The target is a KTSC domain-containing protein from Faithunavirus.

Target sequence: MNANLRAYIAHTAKAHGWAVLKTEQDPVDKARGITVVAYTRGDTRIYVSWRGPYDVVTAVWDYCGPTQRFAYGSALTKALAVQQWLVR

Starting nanobody, numbered sequentially along the chain: QVQLQESGGGLVQAGDSLRLSCAASGRTISTDTVGWFRQAPGKEREFVAASRKKTYYADSVKGRFTISRNNAKNTVYLQMNSLKPEDTAVYYCVANEGSIYSLAAGDDDENYWGQGTQVTVSS

Co-folded model of the target and the binder:
């Protein structure tokens, strides 16, 4: 397996029935090297922003409607939270 | 390039409400993502709320706190209802020229930070 954490999370998402949602990238974010990947399954969306293949900058579980959950901590802790959300 | 000044903090009792204000100067923040972080003693700063087109809240404050802004006054607000002792913290206003995802990351270099205002909620 490649050490690319972003690719690993994308593989987990596909394996658990998540589709990639086309998401417009903020031009200021892009100038800072930040890109957002969105995963959708049913009413749930997971947004993961990346600075390169290993650095999770922000991770958000966004339920369709008013409910949102943010992951906190180190990049690794946030990536682990995303893994847990994707395999549910 | 932008200076943020919080106000409205203070000492209140559990169940009370407070409204924090954050006045921006130096440039307009009408197109920025704006928000609030807080830091309790001995803990890391945590995301509280943010606004651009949509509003975002941490789970711990959802339903109790409301972020808003008045672009004509270049000012951001946080209405805090049903306050709990766990809400005791220094509250920081933030602005970010990028997205909510950039703001919520909480980086010192990419966010513009206010100096903070103390909120203390006694039991």
């Amino acid at each position: 397996m490649n050490a690319n954490l972003r690719a690993y999370i994308a593989h987990t998402a596909k394996a658990h029935g998540w589709a990639v949602l086309k998401t417009e990238q903020d031009p200021v974010d892009k100038a800072r090297g930040i890109t957002v990947v969105a995963y959708t399954r049913g009413d749930t969306r997971i947004y993961v922003s990346w600075r390169g293949p290993y650095d999770v900058v922000t991770a958000v579980w966004d339920y369709c409607g008013p409910t949102q959950r943010f992951a906190y901590g180190s990049a690794l802790t946030k990536a682990l939270a995303v893994q847990q959300w994707l395999v549910r | 390039q932008v200076q943020l000044q919080e106000s409205g903090g203070g000492l209140v009792q559990a169940g009370d409400s407070l409204r924090l204000s954050c006045a921006a100067s130096g440039r307009t923040i009408s197109t920025d993502t704006v928000g609030w972080f807080r830091q309790a003693p001995g803990k890391e700063r945590e995301f509280v709320a943010a606004s651009r087109k949509k509003t975002y809240y941490a789970d711990s404050v959802k339903g109790r706190f409301t972020i808003s802004r008045n672009n004509a006054k270049n000012t951001v607000y946080l209405q805090m209802n049903s306050l709990k002792p766990e809400d005791t913290a220094v509250y920081y206003c933030v602005a970010n020229e990028g997205s909510i995802y950039s703001l919520a990351a909480g980086d010192d270099d990419e966010n513009y930070w206010g100096q903070g205002t103390q909120v203390t909620v006694s039991s």

All structures and binding outcomes here come from computation, and none from experiment.

## Variant 1

Problem: How does the starting nanobody fare with D59E in CDR2 and N96E and G98H in CDR3?

Solution: It comes out far behind in the prediction. Originally, Asp59 forms a salt bridge with target Arg69, Asn96 hydrogen-bonds to target Arg32, and Gly98 grazes the target. The variant cannot be placed reliably, so its contacts are unknown.

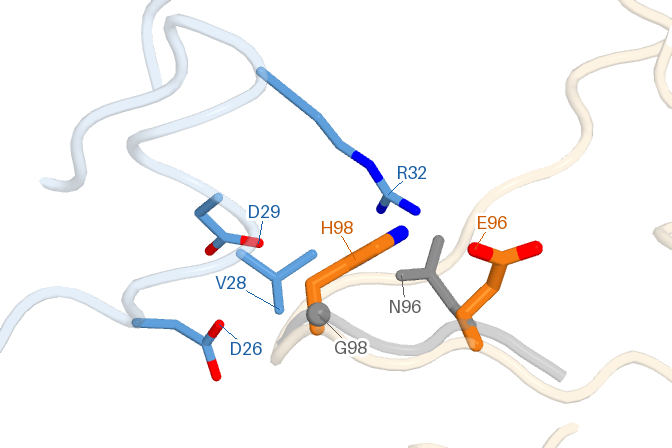
G98H and N96E, laid onto the earlier pose near target Asp26, Val28, Asp29 and Arg32, with old side chains gray, new ones orange and target residues blue. In every panel, a dashed line is a polar contact in that particular model; the text goes by what most predictions agree on, which may be fewer bonds.

## Variant 2

Problem: What happens with Y57A, S99Y and S102R?

Solution: Predicted binding is much weaker, with no dependable pose. In the running best, Tyr57 makes a backbone hydrogen bond with target Gln68, Ser99 hydrogen-bonds to target Asp29, and Ser102 has little contact. Tyrosine may be too large for position 99, though any of the replacements could be responsible.

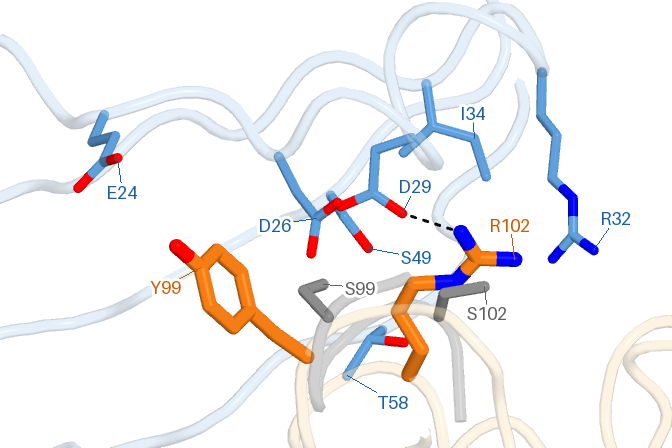
S102R and S99Y, with target residues including Asp26, Asp29, Arg32 and Ile34.

## Variant 3

Problem: Do A58Q, G98E and Y101N help?

Solution: The variant falls far behind in the prediction and has no clear pose. The binder's Ala58 and Gly98 only brush the target, but Tyr101 rests against target Val36, Tyr47, Thr58 and Val60. A small, polar asparagine would probably cover that largely hydrophobic patch poorly.

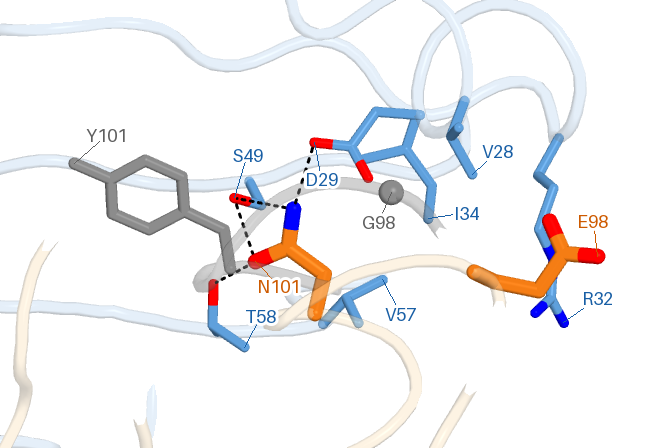
Y101N and G98E, with target residues including Asp29, Arg32, Val57 and Thr58.

## Variant 4

Problem: What about D59L, Y101L and A105F?

Solution: This variant is predicted to bind more weakly, and its placement is uncertain. It gives up the charge that pairs with target Arg69, removes the binder's ring at 101, and adds bulk where Ala105 meets target Val57. These effects cannot be separated.

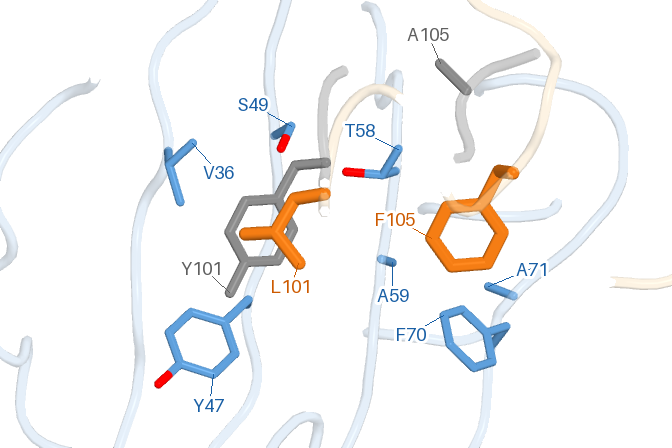
Y101L and A105F, with target residues including Val36, Tyr47, Thr58 and Phe70.

## Variant 5

Problem: What does I100M do alone?

Solution: The prediction is about level. The binder's Ile100 has no lasting contact, while the flexible methionine reaches target Phe70. That contact brings no clear gain, and the starting design stays the running best.

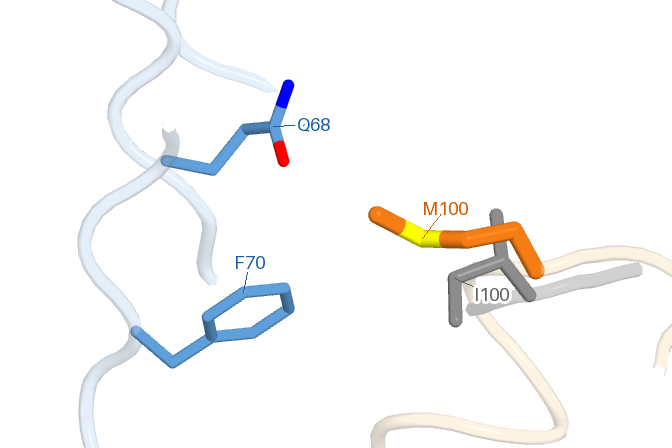
I100M beside target Gln68 and Phe70.

## Variant 6

Problem: How do R52I, Y57F and S102D fare?

Solution: They come out far behind in the prediction, without a trustworthy pose. Isoleucine cannot keep the salt bridge from binder Arg52 to target Asp26, and aspartate at 102 may be repelled by nearby target Asp29. The effect of losing the hydroxyl of binder Tyr57 is unknown.

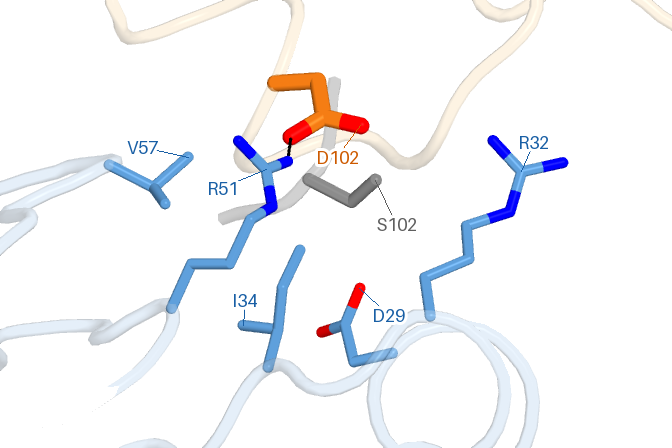
S102D near target Asp29, Arg32, Ile34, Arg51 and Val57.

## Variant 7

Problem: What follows from R52Y, Y56R and Y57V, all in CDR2?

Solution: Predicted binding weakens, and no convincing pose emerges. The charge facing target Asp26 is again removed, along with the Tyr56 ring that lies against target Gln68 and Phe70. Either loss might matter, as might the smaller valine at 57.

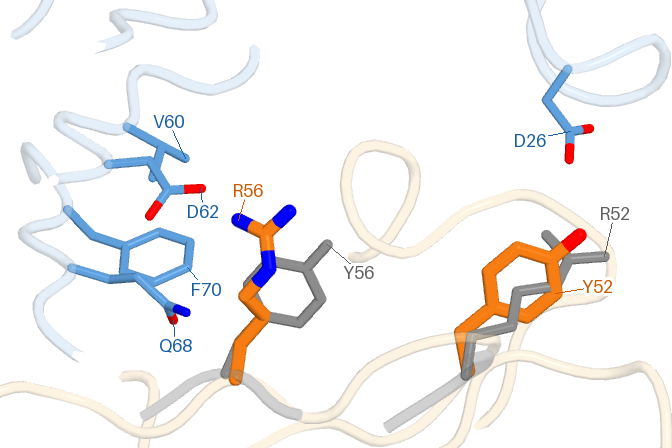
Y56R and R52Y, laid onto the earlier pose near target Asp26, Val60, Asp62, Gln68 and Phe70.

## Variant 8

Problem: Does T55D make a difference?

Solution: Predicted binding is essentially unchanged. The binder's Thr55 has a backbone hydrogen bond with target Gln68, whereas aspartate holds no persistent contact, which suggests the bond contributes little. The replacement is not kept.

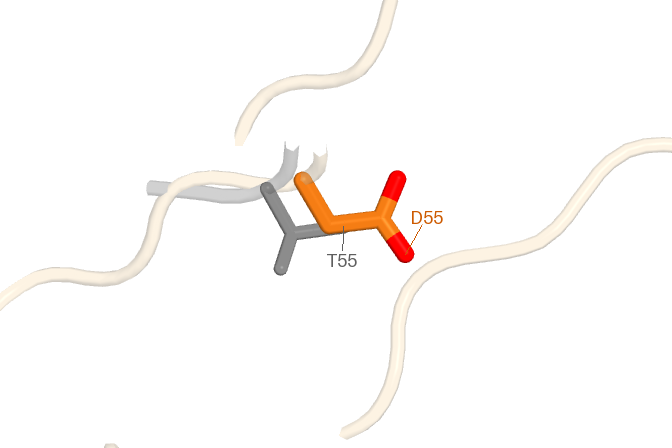
T55D, with no target residue close enough to draw.

## Variant 9

Problem: What comes of K54M, D59E and E97D?

Solution: The variant is predicted to bind much more weakly and cannot be positioned with confidence. Methionine lacks the charge that links binder Lys54 to target Asp62. The other replacements keep their charge but alter their reach, at 59 beside target Arg69 and at the lightly engaged 97. No single cause stands out.

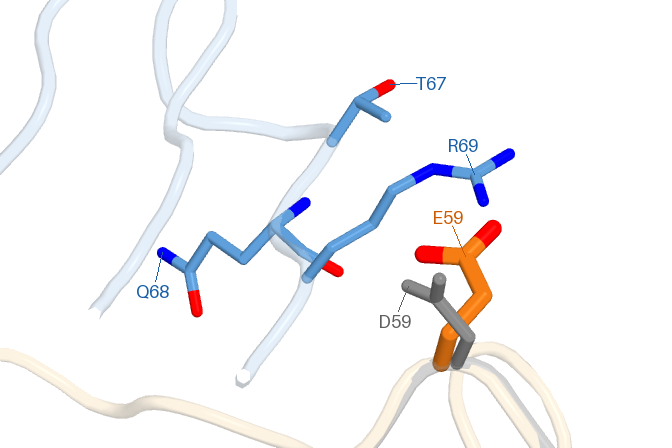
D59E near target Thr67, Gln68 and Arg69.

## Variant 10

Problem: How does S99I fare alone?

Solution: It lands far behind in the prediction, with no reliable pose. The binder's Ser99 nestles against target Asp26 and hydrogen-bonds to Asp29 through both backbone and side chain. Isoleucine is bulkier and has no hydroxyl. Together with S99Y, this suggests the acidic spot needs something small and polar.

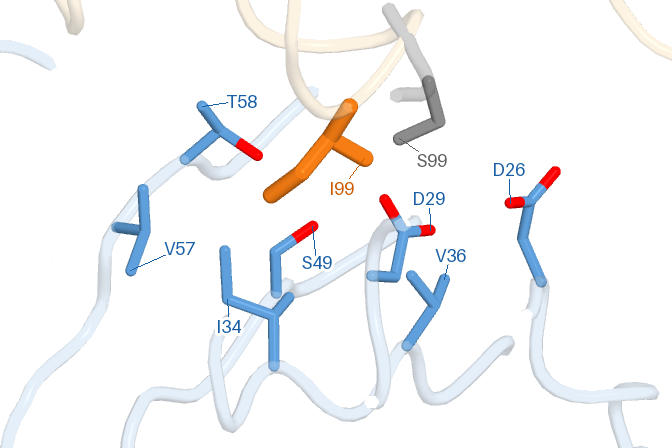
S99I, with target residues including Asp26, Asp29 and Ile34.

## Variant 11

Problem: What do D59E, S102L and A104P do together?

Solution: They come out ahead in the prediction, and all are carried into a new running best. Where Ser102 hardly reached the target, leucine packs against its Asp29 and Ile34. Pro104 meets target Thr58, where alanine met Phe70, and may stiffen CDR3. Glu59 lies on target Gly65 and Pro66 instead of pairing with Arg69.

The pose also shifts. Framework Phe37 takes over target Phe70 from framework Phe47, which now packs on target Tyr63 and makes a backbone hydrogen bond with Gln68. Binder Lys54 leaves target Asp62, and binder Tyr56 leaves target Gln68. Since D59E also appears in variants 1 and 9, the CDR3 pair is the likelier source of the gain, though neither is isolated.

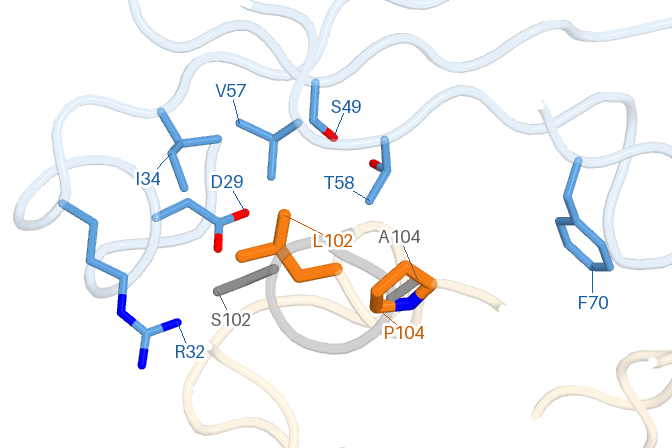
S102L and A104P, with target residues including Asp29, Ile34, Thr58 and Phe70.

## Variant 12

Problem: How does that design respond to R52K, E59A and E97R?

Solution: It is predicted to bind more tightly, and this variant becomes the running best. Lys52 preserves the salt bridge with target Asp26. Ala59 only skims target Cys64, Gly65 and Pro66, while Arg97 gives up the salt bridge Glu97 had with target Arg32. The contacts do not explain the gain.

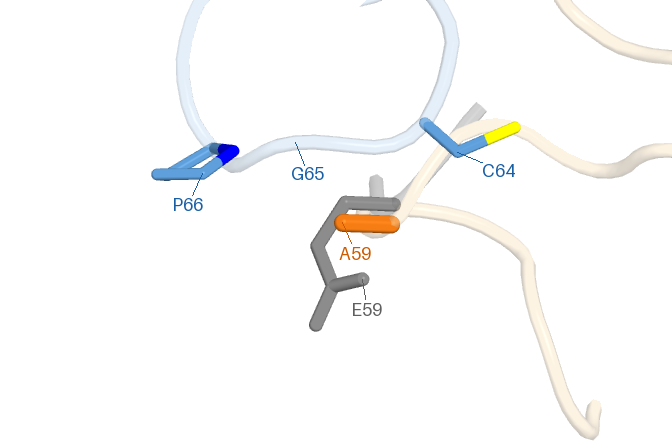
E59A beside target Cys64, Gly65 and Pro66.

## Variant 13

Problem: What if K52R and A59D restore two starting residues, alongside P104M?

Solution: Predicted binding drops sharply, and the pose becomes uncertain. In the running best, Pro104 sits among target Thr58, Val60, Tyr63 and Phe70. Methionine may disturb that fit or loosen the loop, and aspartate at 59 may not suit the shifted pose.

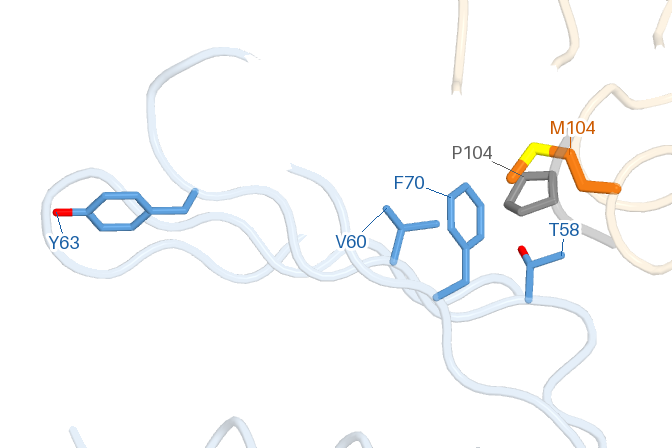
P104M among target Thr58, Val60, Tyr63 and Phe70.

## Variant 14

Problem: What is the effect of G98V, I100K and L102S?

Solution: The variant trails far behind in the prediction, with no credible pose. Lysine puts a charge where Ile100 now packs on target Tyr63, and serine withdraws the leucine from target Asp29 and Ile34. Valine may also crowd or strain the loop at binder Gly98.

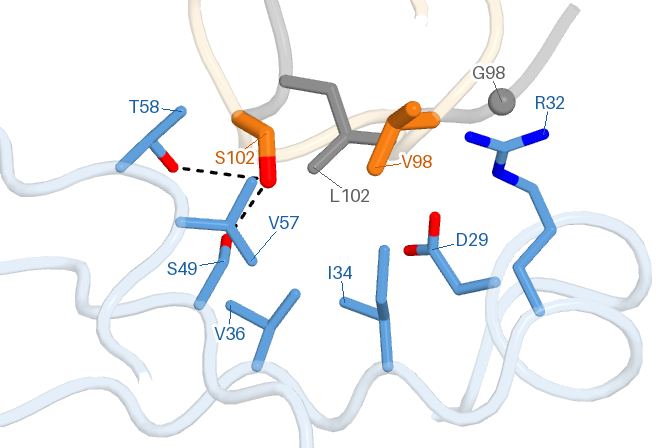
L102S and G98V, with target residues including Asp29, Arg32 and Ile34.

## Variant 15

Problem: How do I100T, Y101F and P104L compare with the running best?

Solution: They are predicted to bind far more weakly. Thr100 loses the packing and backbone hydrogen bond with target Tyr63. Phe101 still covers target Val36 and Tyr47 and adds Val60, but loses the backbone hydrogen bond with Thr58. Leu104 keeps only target Phe70 of proline's partners.

The pose shifts too: the framework contacts gained in variant 11 vanish, and starting contacts of binder Phe47, Lys54 and Tyr56 return. This suggests that these CDR3 positions jointly support the newer arrangement.

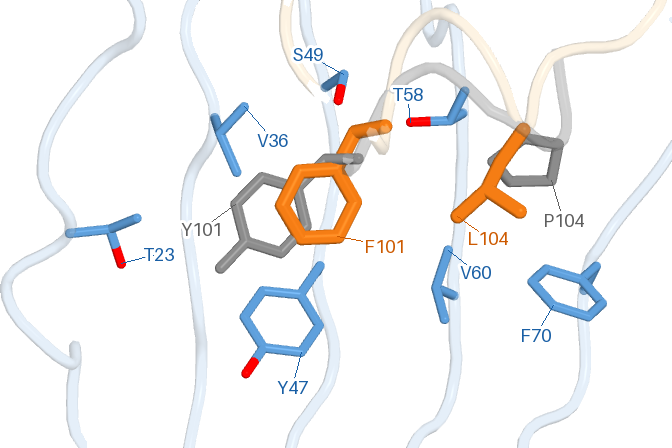
Y101F and P104L, with target residues including Val36, Tyr47, Thr58 and Phe70.

## Variant 16

Problem: What does I100M do in the current running best?

Solution: It comes out ahead in the prediction and is kept. Like isoleucine, Met100 packs on target Tyr63 and makes a backbone hydrogen bond with it. Binder Tyr101 and Leu103 now add backbone hydrogen bonds with that tyrosine, while Pro104 trades it for target Tyr72. Unbranched methionine may let the loop settle more closely. Its neutral result in variant 5 suggests that the benefit depends on the shifted pose.

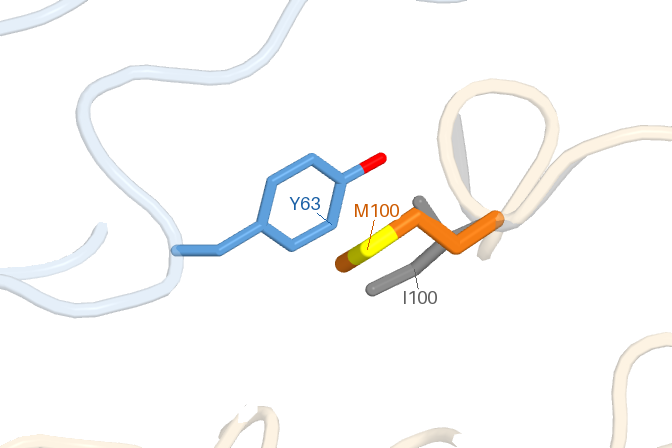
I100M beside target Tyr63.

## The final design

Variant 16 is the best overall, far ahead of the start in the prediction and with a confidently modelled interface. It carries R52K, D59A, E97R, I100M, S102L and A104P.

Final sequence: QVQLQESGGGLVQAGDSLRLSCAASGRTISTDTVGWFRQAPGKEREFVAASKKKTYYAASVKGRFTISRNNAKNTVYLQMNSLKPEDTAVYYCVANRGSMYLLPAGDDDENYWGQGTQVTVSS

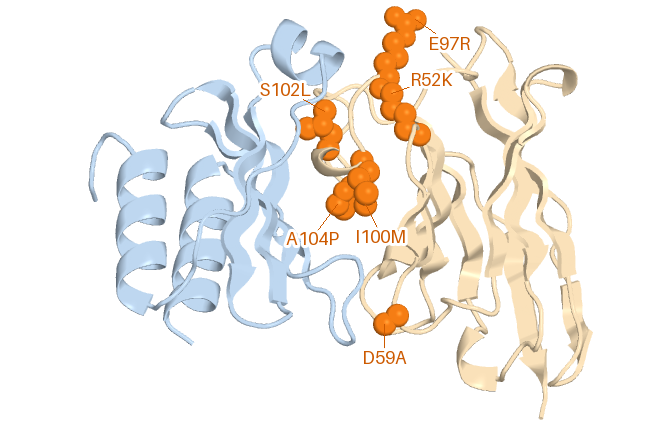
The final complex, with the target pale blue, the binder pale orange and side chains that differ from the start as orange spheres.

## What this target wants

The predictions favor a CDR3 that engages target Tyr63 through backbone hydrogen bonds and covers the surrounding hydrophobic surface. That means methionine at 100 against Tyr63, tyrosine at 101 over Val36 and Tyr47, leucine at 102 on Ile34, and proline at 104 by Phe70 and Tyr72. The framework helps, with Phe37 on target Phe70 and Phe47 on target Tyr63.

On the polar side, they favor a small serine at 99 for target Asp29 and a positive charge at 52 for target Asp26. Binder Asn96 and Glu110 engage target Arg32, and a small alanine at 59 lies against the target's Cys64 and Gly65.

The clearest thing to avoid is bulk at binder position 99. Replacing Gly98 or Tyr101, or removing the charge at 52, also accompanies weaker predicted binding every time, though only ever alongside other replacements.